User: This nanobody (VHH) is designed against a bacterial AlpA family phage regulatory protein. How does it sit?

Target: MNKTEATPTAQSQTSISSAPRLDTAGIAALLGCTRQHVTSRLTKRVDFPKPFINVSRRIRYWRTSDVRAWMGKAK

Starting binder: QVQLVESGGGLVQAGGSLRLSCAASGFTVRTYNMYWYRQAPGKEREWVAAIYKNGGRTEYADSVKGRFTISRDNAKNTVYLQMNSLKPEDTAVYYCYVYVDEEYWGQGTQVTVSA

Co-folded model of the target and the binder:
Amino acid sequence: MNKTEATPTAQSQTSISSAPRLDTAGIAALLGCTRQHVTSRLTKRVDFPKPFINVSRRIRYWRTSDVRAWMGKAK
Amino acid sequence: QVQLVESGGGLVQAGGSLRLSCAASGFTVRTYNMYWYRQAPGKEREWVAAIYKNGGRTEYADSVKGRFTISRDNAKNTVYLQMNSLKPEDTAVYYCYVYVDEEYWGQGTQVTVSA
């Protein structure tokens, strides 16, 4: 009887920094911090960019370019 | 406690090369995403390159791809930017950046590329 172990297929499509938009998990990955830090601290800063799609707490997206620009501002 | 100190800037002719260093203290470079930014006179600071934690994947702005290489030496707790084929447009103050619960910048190092 052949025992077939499922081999994970490599998923090659995810690149956090090349995505045109980010949710809170994407922001966390870009900065190298936790999602909790993003939701509880970062997105509440006055200087942090506003999401360009803001339907609900669960449906919020930022432009990646806006987050990178925010990262580059001297404050 | 977190401190970044850039060095290696200078005056170089177009087509030349420089290597910038960013010596880090107060954290371990292996476990944080690290970035280079630059700021030319009269312009906003712009992203140049990234080296990510978890395997050290790298990324570059389109304007520097193929010419610049970001790397790190975890034993020296230092990040590098090797800049080859320099152009006058690369003239800027270069800054090292890390996010450790808040943003930290080095003081910057001037790179001037003459024609």

Model: Every structure and outcome here is computed, with no binding measurements behind it. Numbering runs sequentially along each chain, rather than by an antibody scheme.

The binder's CDR1 residues Asn33 and Tyr35 hydrogen-bond to the target backbone around Leu30, while CDR2 reaches the target's Gly32, Ser17 and Arg68. In CDR3, Tyr99 lies against the target's Leu31, Cys33, His37 and Leu42. The framework takes part too: Tyr37, Arg45, Trp47 and Trp105 cover the target helix bearing Arg68, Met71 and Gly72.

User: The binder's Arg57, in CDR2, only grazes target residues Ser15, Ile16 and Ser17. Is Arg57→Ser better, worse or the same for binding?

Model: Predicted to be worse, and no reliable pose emerges. Such light contact hardly explains that, though serine may be too short to reach this stretch.

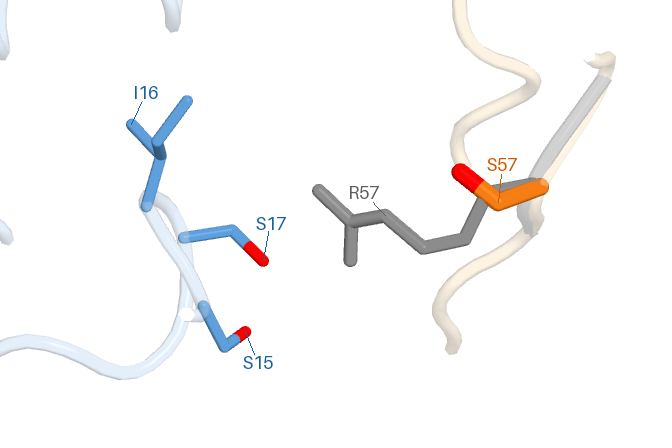
Arg57→Ser laid onto the baseline pose near Ser15, Ile16 and Ser17, with the old side chain gray, the new one orange and target residues blue. The close-ups each come from a single predicted structure, whose polar contacts are dashed; the text follows the consensus of the predictions, so the two can differ.

User: Binder Tyr52 rests on and hydrogen-bonds to target Ser17. Glu103, in CDR3, forms a salt bridge with the target's Arg45 but lies near its like-charged Asp47. Would Tyr52→Val/Glu103→Val hurt binding?

Model: Yes, it's predicted to hurt, leaving the placement uncertain. Valine can supply neither polar interaction, but either swap could be responsible.

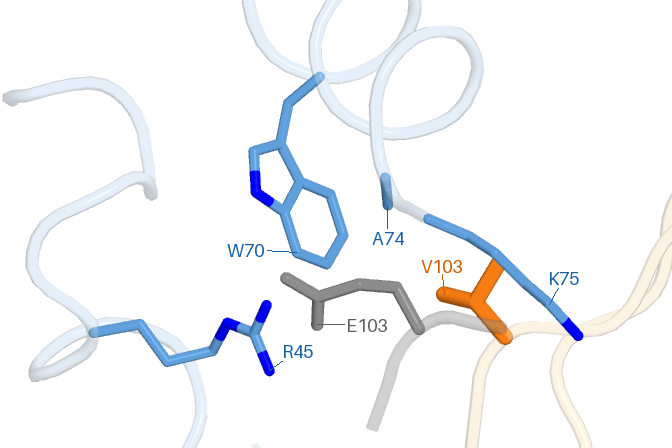
Glu103→Val with target Arg45, Trp70, Ala74 and Lys75.

User: Asp101, in CDR3, just brushes the target's His37. Is the binder improved by Asp101→Leu?

Model: It appears not; predicted binding stays about level. The pose moves, yet leucine likewise only skims His37, suggesting that this side chain contributes little.

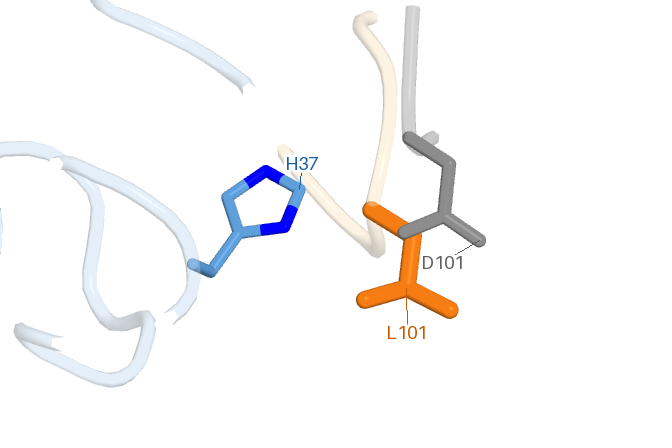
Asp101→Leu beside target His37.

User: Binder Tyr52 contacts target Ser17, and Tyr99 hydrogen-bonds to target His37 while lying on Leu31, Cys33 and Leu42. Can I order Tyr52→Arg/Tyr99→Phe without worrying about losing binding?

Model: No, predicted binding drops, with no dependable pose. Phenylalanine lacks the hydroxyl for His37, and arginine adds positive charge near the target's Arg68. Either might matter.

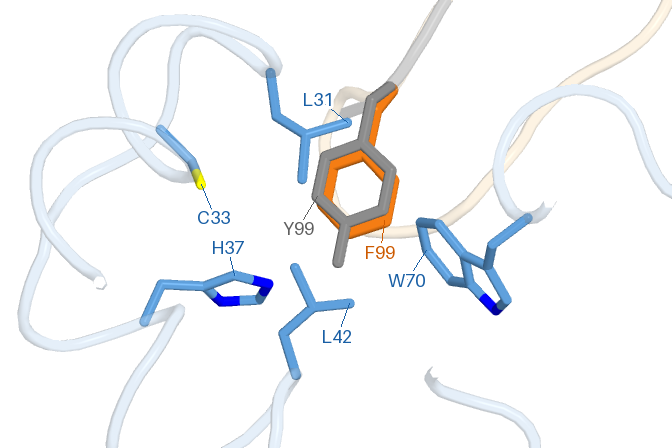
Tyr99→Phe overlaid on the baseline pose, with target Leu31, Cys33, His37 and Leu42.

User: Binder Glu59 hydrogen-bonds to target Ser17 and pairs with Arg68, while Asp101 grazes target His37. How does Glu59→Leu/Asp101→Asn compare with the baseline?

Model: Worse in the prediction, without a settled pose. Since position 101 tolerates leucine, the likelier cause is losing Glu59's polar contacts, though that swap isn't isolated.

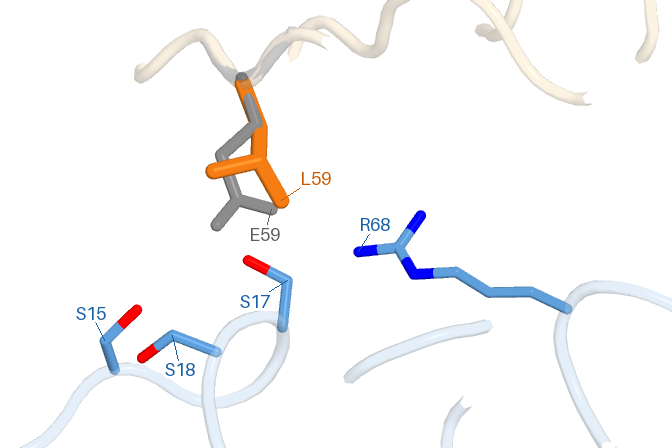
Glu59→Leu placed on the baseline pose near target Ser17, Ser18 and Arg68.

User: Binder Tyr35 hydrogen-bonds to the target's Leu30 backbone and leans on Met71; Tyr99 bonds to target His37. Would Tyr35→Phe/Tyr99→Phe weaken binding?

Model: Yes, it's expected to, and the model cannot place the binder reliably. Both rings remain and only their hydroxyls go, so at least one hydroxyl probably matters.

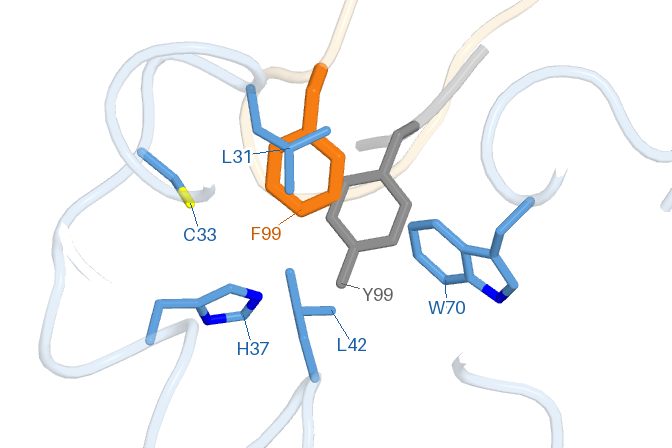
Tyr99→Phe among target Leu31, Cys33, His37 and Leu42.

User: Binder Tyr52 bonds to target Ser17, and Asp101 sits at the edge of target His37. Does Tyr52→Phe/Asp101→Gly improve things?

Model: It appears not; predicted binding worsens and the pose is unresolved. Losing the hydrogen bond to Ser17 could contribute, as could glycine loosening CDR3.

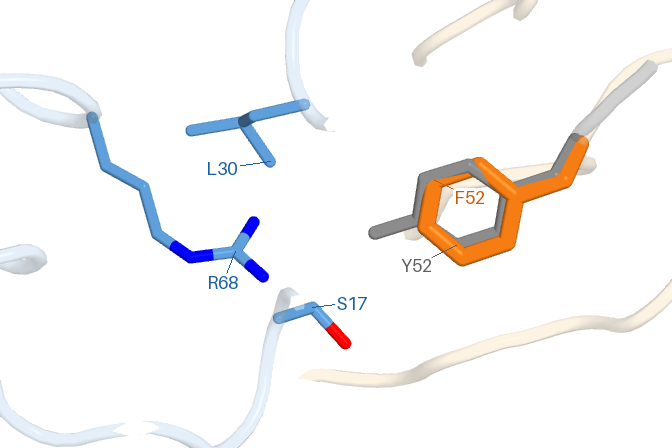
Tyr52→Phe superimposed on the baseline pose, with target Ser17, Leu30 and Arg68.

User: Binder Asn33 hydrogen-bonds to the backbone of target Ala29 and Leu30, and Tyr52 meets target Ser17. Can I order Asn33→Ser/Tyr52→Asn without losing binding?

Model: No, binding is expected to fall, and no convincing pose appears. Both replacements are polar but shorter, so they may not reach the same partners.

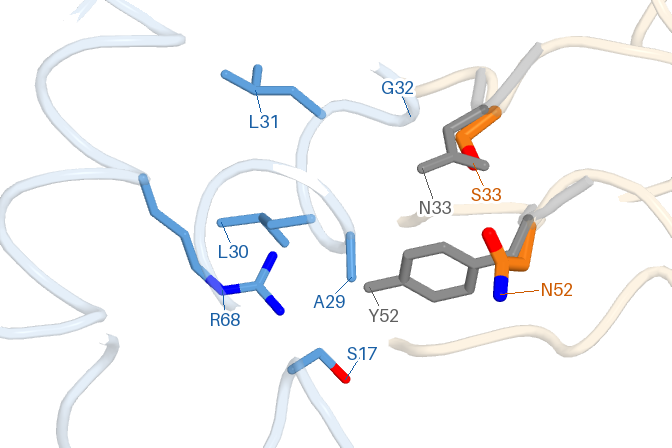
Asn33→Ser/Tyr52→Asn laid onto the baseline pose near target Ser17, Ala29 and Leu30.

User: Binder Tyr35 holds the target's Leu30 backbone, and Tyr99 covers the target patch around Leu31 and His37. Is Tyr35→Phe/Tyr99→Leu better, worse or the same?

Model: Computed to be worse, with no trustworthy placement. Hydrophobic side chains alone seem insufficient for this pair, as neither can form the original hydrogen bonds.

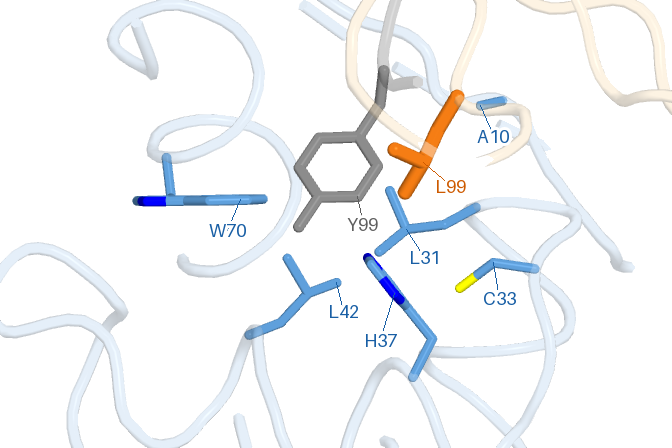
Tyr99→Leu with target Leu31, Cys33, His37 and Leu42.

User: Binder Tyr52 lies on target Ser17, and Tyr99 on target Leu31, Cys33, His37 and Leu42. Would Tyr52→Leu/Tyr99→Glu hurt?

Model: Yes, it's predicted to, and the pose is indeterminate. Glutamate would bring charge to a largely nonpolar patch, a plausible cost that can't be separated from the swap at 52.

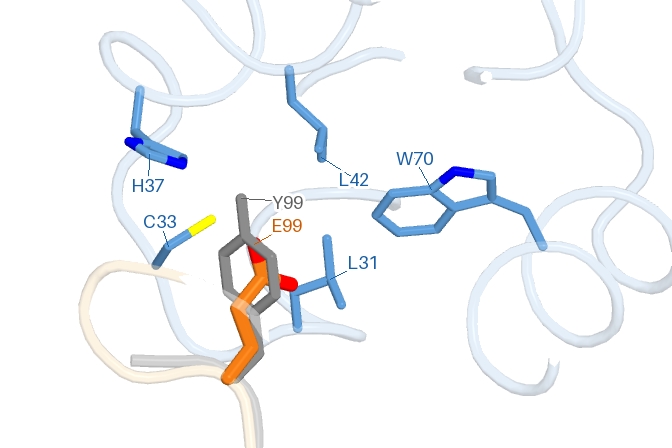
Tyr99→Glu overlaid on the baseline pose beside target Leu31, Cys33, His37 and Leu42.

User: Binder Glu103 sits near the target's Arg45 and Asp47. Is the design improved by Glu103→Asp?

Model: It appears not; modelled binding worsens, with no firm pose. The shorter acid may reach the target's Arg45 less easily while offering nothing in exchange.

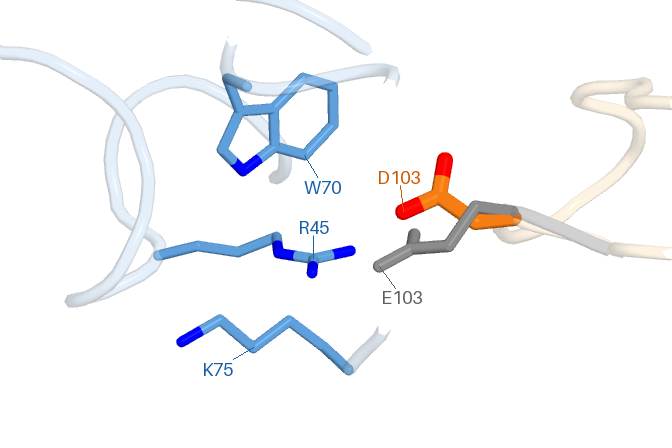
Glu103→Asp placed on the baseline pose near target Arg45, Trp70 and Lys75.

User: Binder Asp101 has just its glancing contact with target His37. Can I order Asp101→Gly alone without losing binding?

Model: Predicted binding holds about steady, although the pose is too uncertain for much reassurance. The result fits a dispensable side chain. The starting design remains the baseline.

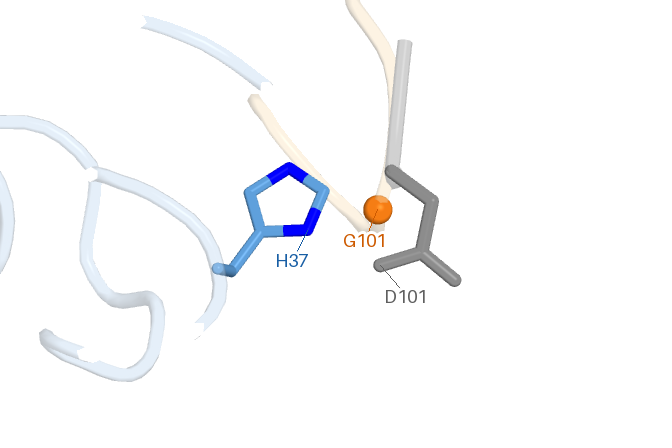
Asp101→Gly near target His37.

User: Given binder Glu103's salt bridge to the target's Arg45, close to Asp47, is Glu103→Phe better, worse or the same?

Model: Predicted to be better, so it becomes the baseline. The pose shifts, and the ring settles against the target's Leu31, Trp70 and Ala74. Covering that hydrophobic surface, and perhaps escaping repulsion from Asp47, seems to outweigh the lost salt bridge.

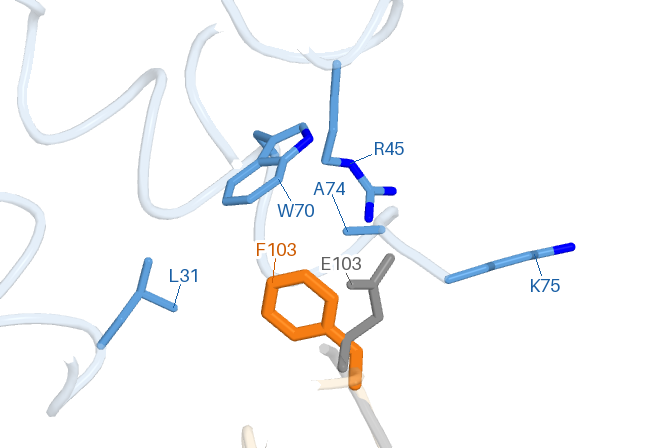
Glu103→Phe with target Leu31, Arg45, Trp70 and Ala74.

User: Neither Tyr32 in CDR1 nor Val100 in CDR3 touches the target consistently. Would Tyr32→Asn/Val100→Ile hurt binding?

Model: No, it's predicted to help, and both swaps carry forward. Neither new residue makes a lasting contact, and binder Phe103 loses touch with target Leu31, so the contacts don't explain the gain. An effect on loop shape is possible.

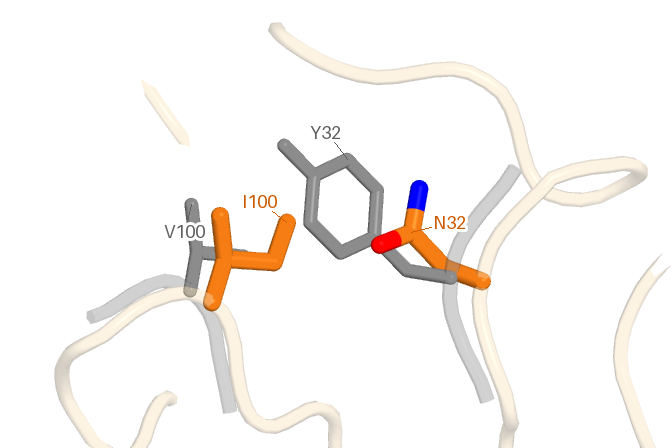
Tyr32→Asn/Val100→Ile, with no target residue close enough to draw.

User: Binder Tyr52 now rests on target Leu30 and hydrogen-bonds to Arg68, while Phe103 lies on target Trp70 and Ala74. Is Tyr52→Thr/Phe103→Leu an improvement?

Model: It appears not; predicted binding is about unchanged, and the baseline stays. Thr52 makes no stable contact, while Leu103 sits on target Trp70 and Met71. Binder Tyr97 moves its hydrogen bond from the target's Met71 backbone to Gly72, binder Trp105 leaves Gly72, and binder Glu102 pairs with target Arg45. Gains may offset losses, and Tyr52 looks replaceable in this setting.

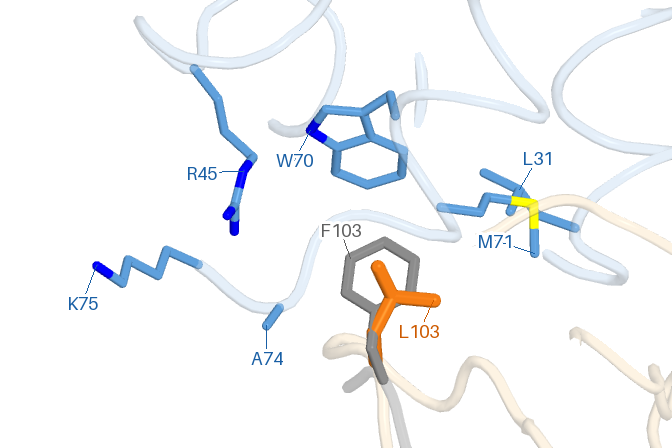
Phe103→Leu with target Leu31, Trp70, Met71 and Ala74.

User: Binder Tyr35 bonds to the target's Leu30 backbone and leans on Met71; Phe103 covers target Trp70 and Ala74. Can I order Tyr35→His/Phe103→Tyr without losing binding?

Model: No, predicted binding drops sharply, and the pose changes. His35 keeps Met71 but loses the backbone bond, while Tyr103 leaves Trp70 for target Ala74 and Lys75. Histidine may be too short, and the added hydroxyl may suit the hydrophobic patch poorly; their shares are unknown.

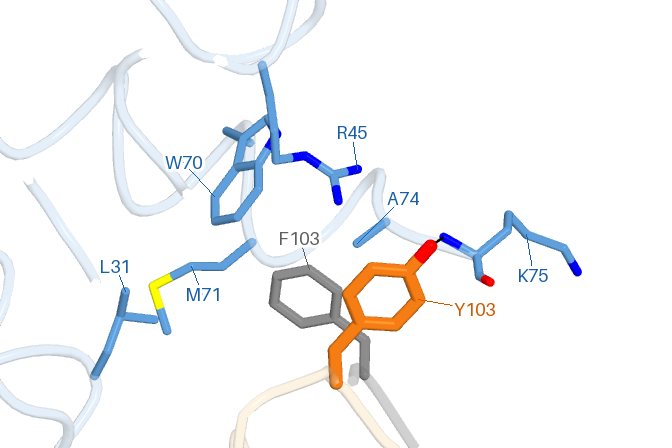
Phe103→Tyr with target Trp70, Met71, Ala74 and Lys75.

User: Tyr97, in CDR3, presses on target Met71 and hydrogen-bonds to its backbone, while Asp101 skims target His37. How does Tyr97→Thr/Asp101→Gly compare?

Model: Far better in the prediction, making it the new baseline. Neither new residue holds a target contact, but binder Phe103 regains target Leu31, and binder Trp105 hydrogen-bonds to the target's Ala74 backbone. Removing the bulky tyrosine may let these neighbours settle closer. Asp101→Gly alone is roughly neutral in the starting design, which points toward Thr97, but the two could work together here.

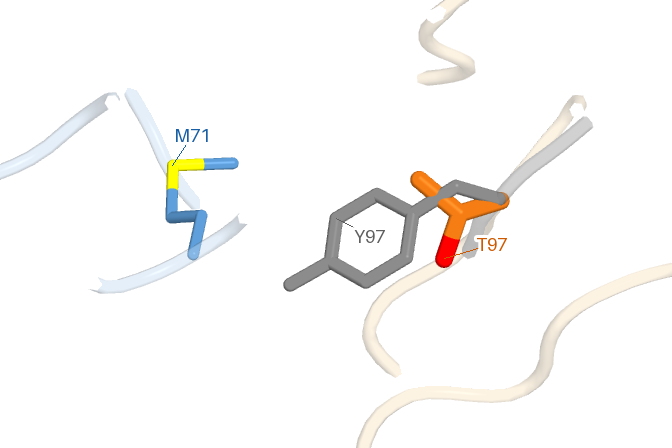
Tyr97→Thr beside target Met71.

User: Binder Asn33 bonds to the target's Ala29 and Leu30 backbone, and Tyr99 lies on target Leu31 and Cys33 while bonding to His37. Would Asn33→Lys/Tyr99→Val hurt?

Model: Yes, it's predicted to hurt badly, with no credible pose. Lysine is probably too long for asparagine's backbone contacts, and valine offers neither tyrosine's reach nor its hydroxyl.

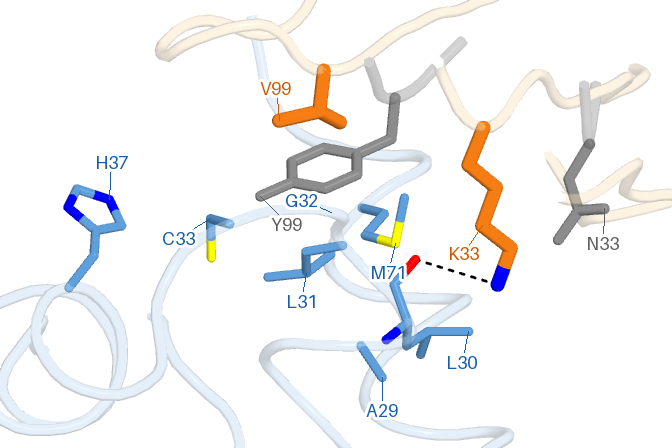
Asn33→Lys/Tyr99→Val with target Ala29, Leu30, Leu31, Cys33 and His37.

User: Binder Tyr99 contacts target Leu31, Cys33 and His37, and Phe103 nestles among target Leu31, Trp70, Met71 and Ala74. Is the binder improved by Tyr99→Asn/Phe103→Tyr?

Model: It appears not; predicted binding is much worse, and the placement is unreliable. Both swaps add polarity around Leu31, and asparagine also gives up the ring, so either could disrupt the packing.

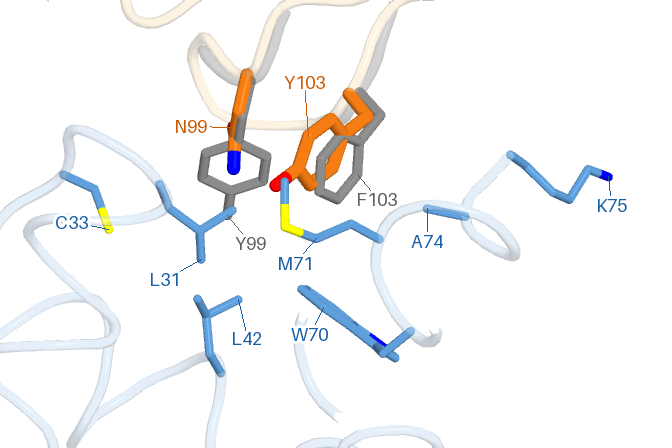
Tyr99→Asn/Phe103→Tyr laid onto the baseline pose, with target Leu31, Cys33, Trp70, Met71 and Ala74.

User: Which design comes out best overall?

Model: The one carrying Tyr32→Asn/Tyr97→Thr/Val100→Ile/Asp101→Gly/Glu103→Phe. It is predicted to bind far better than the start, with a confidently modelled interface.

Final binder: QVQLVESGGGLVQAGGSLRLSCAASGFTVRTNNMYWYRQAPGKEREWVAAIYKNGGRTEYADSVKGRFTISRDNAKNTVYLQMNSLKPEDTAVYYCTVYIGEFYWGQGTQVTVSA

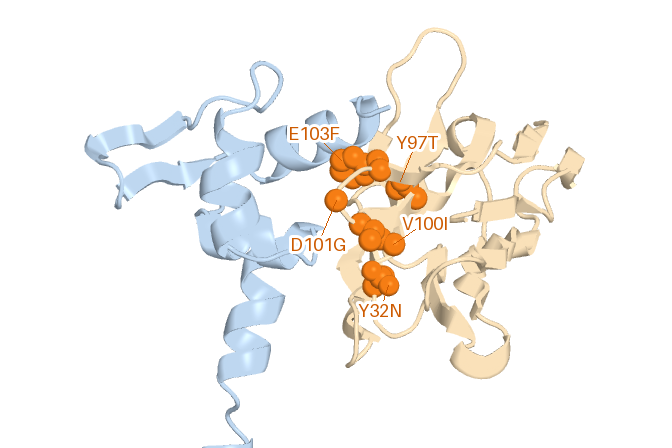
The final complex, with the target pale blue, the binder pale orange and side chains that differ from the start as orange spheres.

User: What does this target want from a binder?

Model: The predictions favor hydrophobic packing surrounded by well-placed hydrogen bonds. At binder position 103 they favor phenylalanine against the target's Leu31, Trp70, Met71 and Ala74. Leucine there holds level in one pairing, whereas both variants with tyrosine fare far worse.

They also favor keeping binder Asn33 and Tyr35 for the target backbone at Ala29 and Leu30, and Tyr99 for target Leu31, Cys33 and His37. Every variant changing these does worse, though always with a second swap.

In CDR2, they favor retaining Arg57, which ends up hydrogen-bonded to target Ser17, and Glu59, which engages target Ser17, Ser18 and Arg68. Binder Tyr52 is less clear-cut, since one variant tolerates threonine. Binder Lys53 bonds to the target's Gly32 backbone, and framework residues Tyr37, Arg45, Trp47 and Trp105 line the target from Arg68 to Ala74, but none is tested by a swap.

Small residues at binder positions 97 and 101 are favored together, as is Asn32 with Ile100, although none contacts the target steadily. The predictions argue against removing the hydroxyls at 35 and 99, shortening Arg57, and putting an acid on the hydrophobic patch that Phe103 can cover.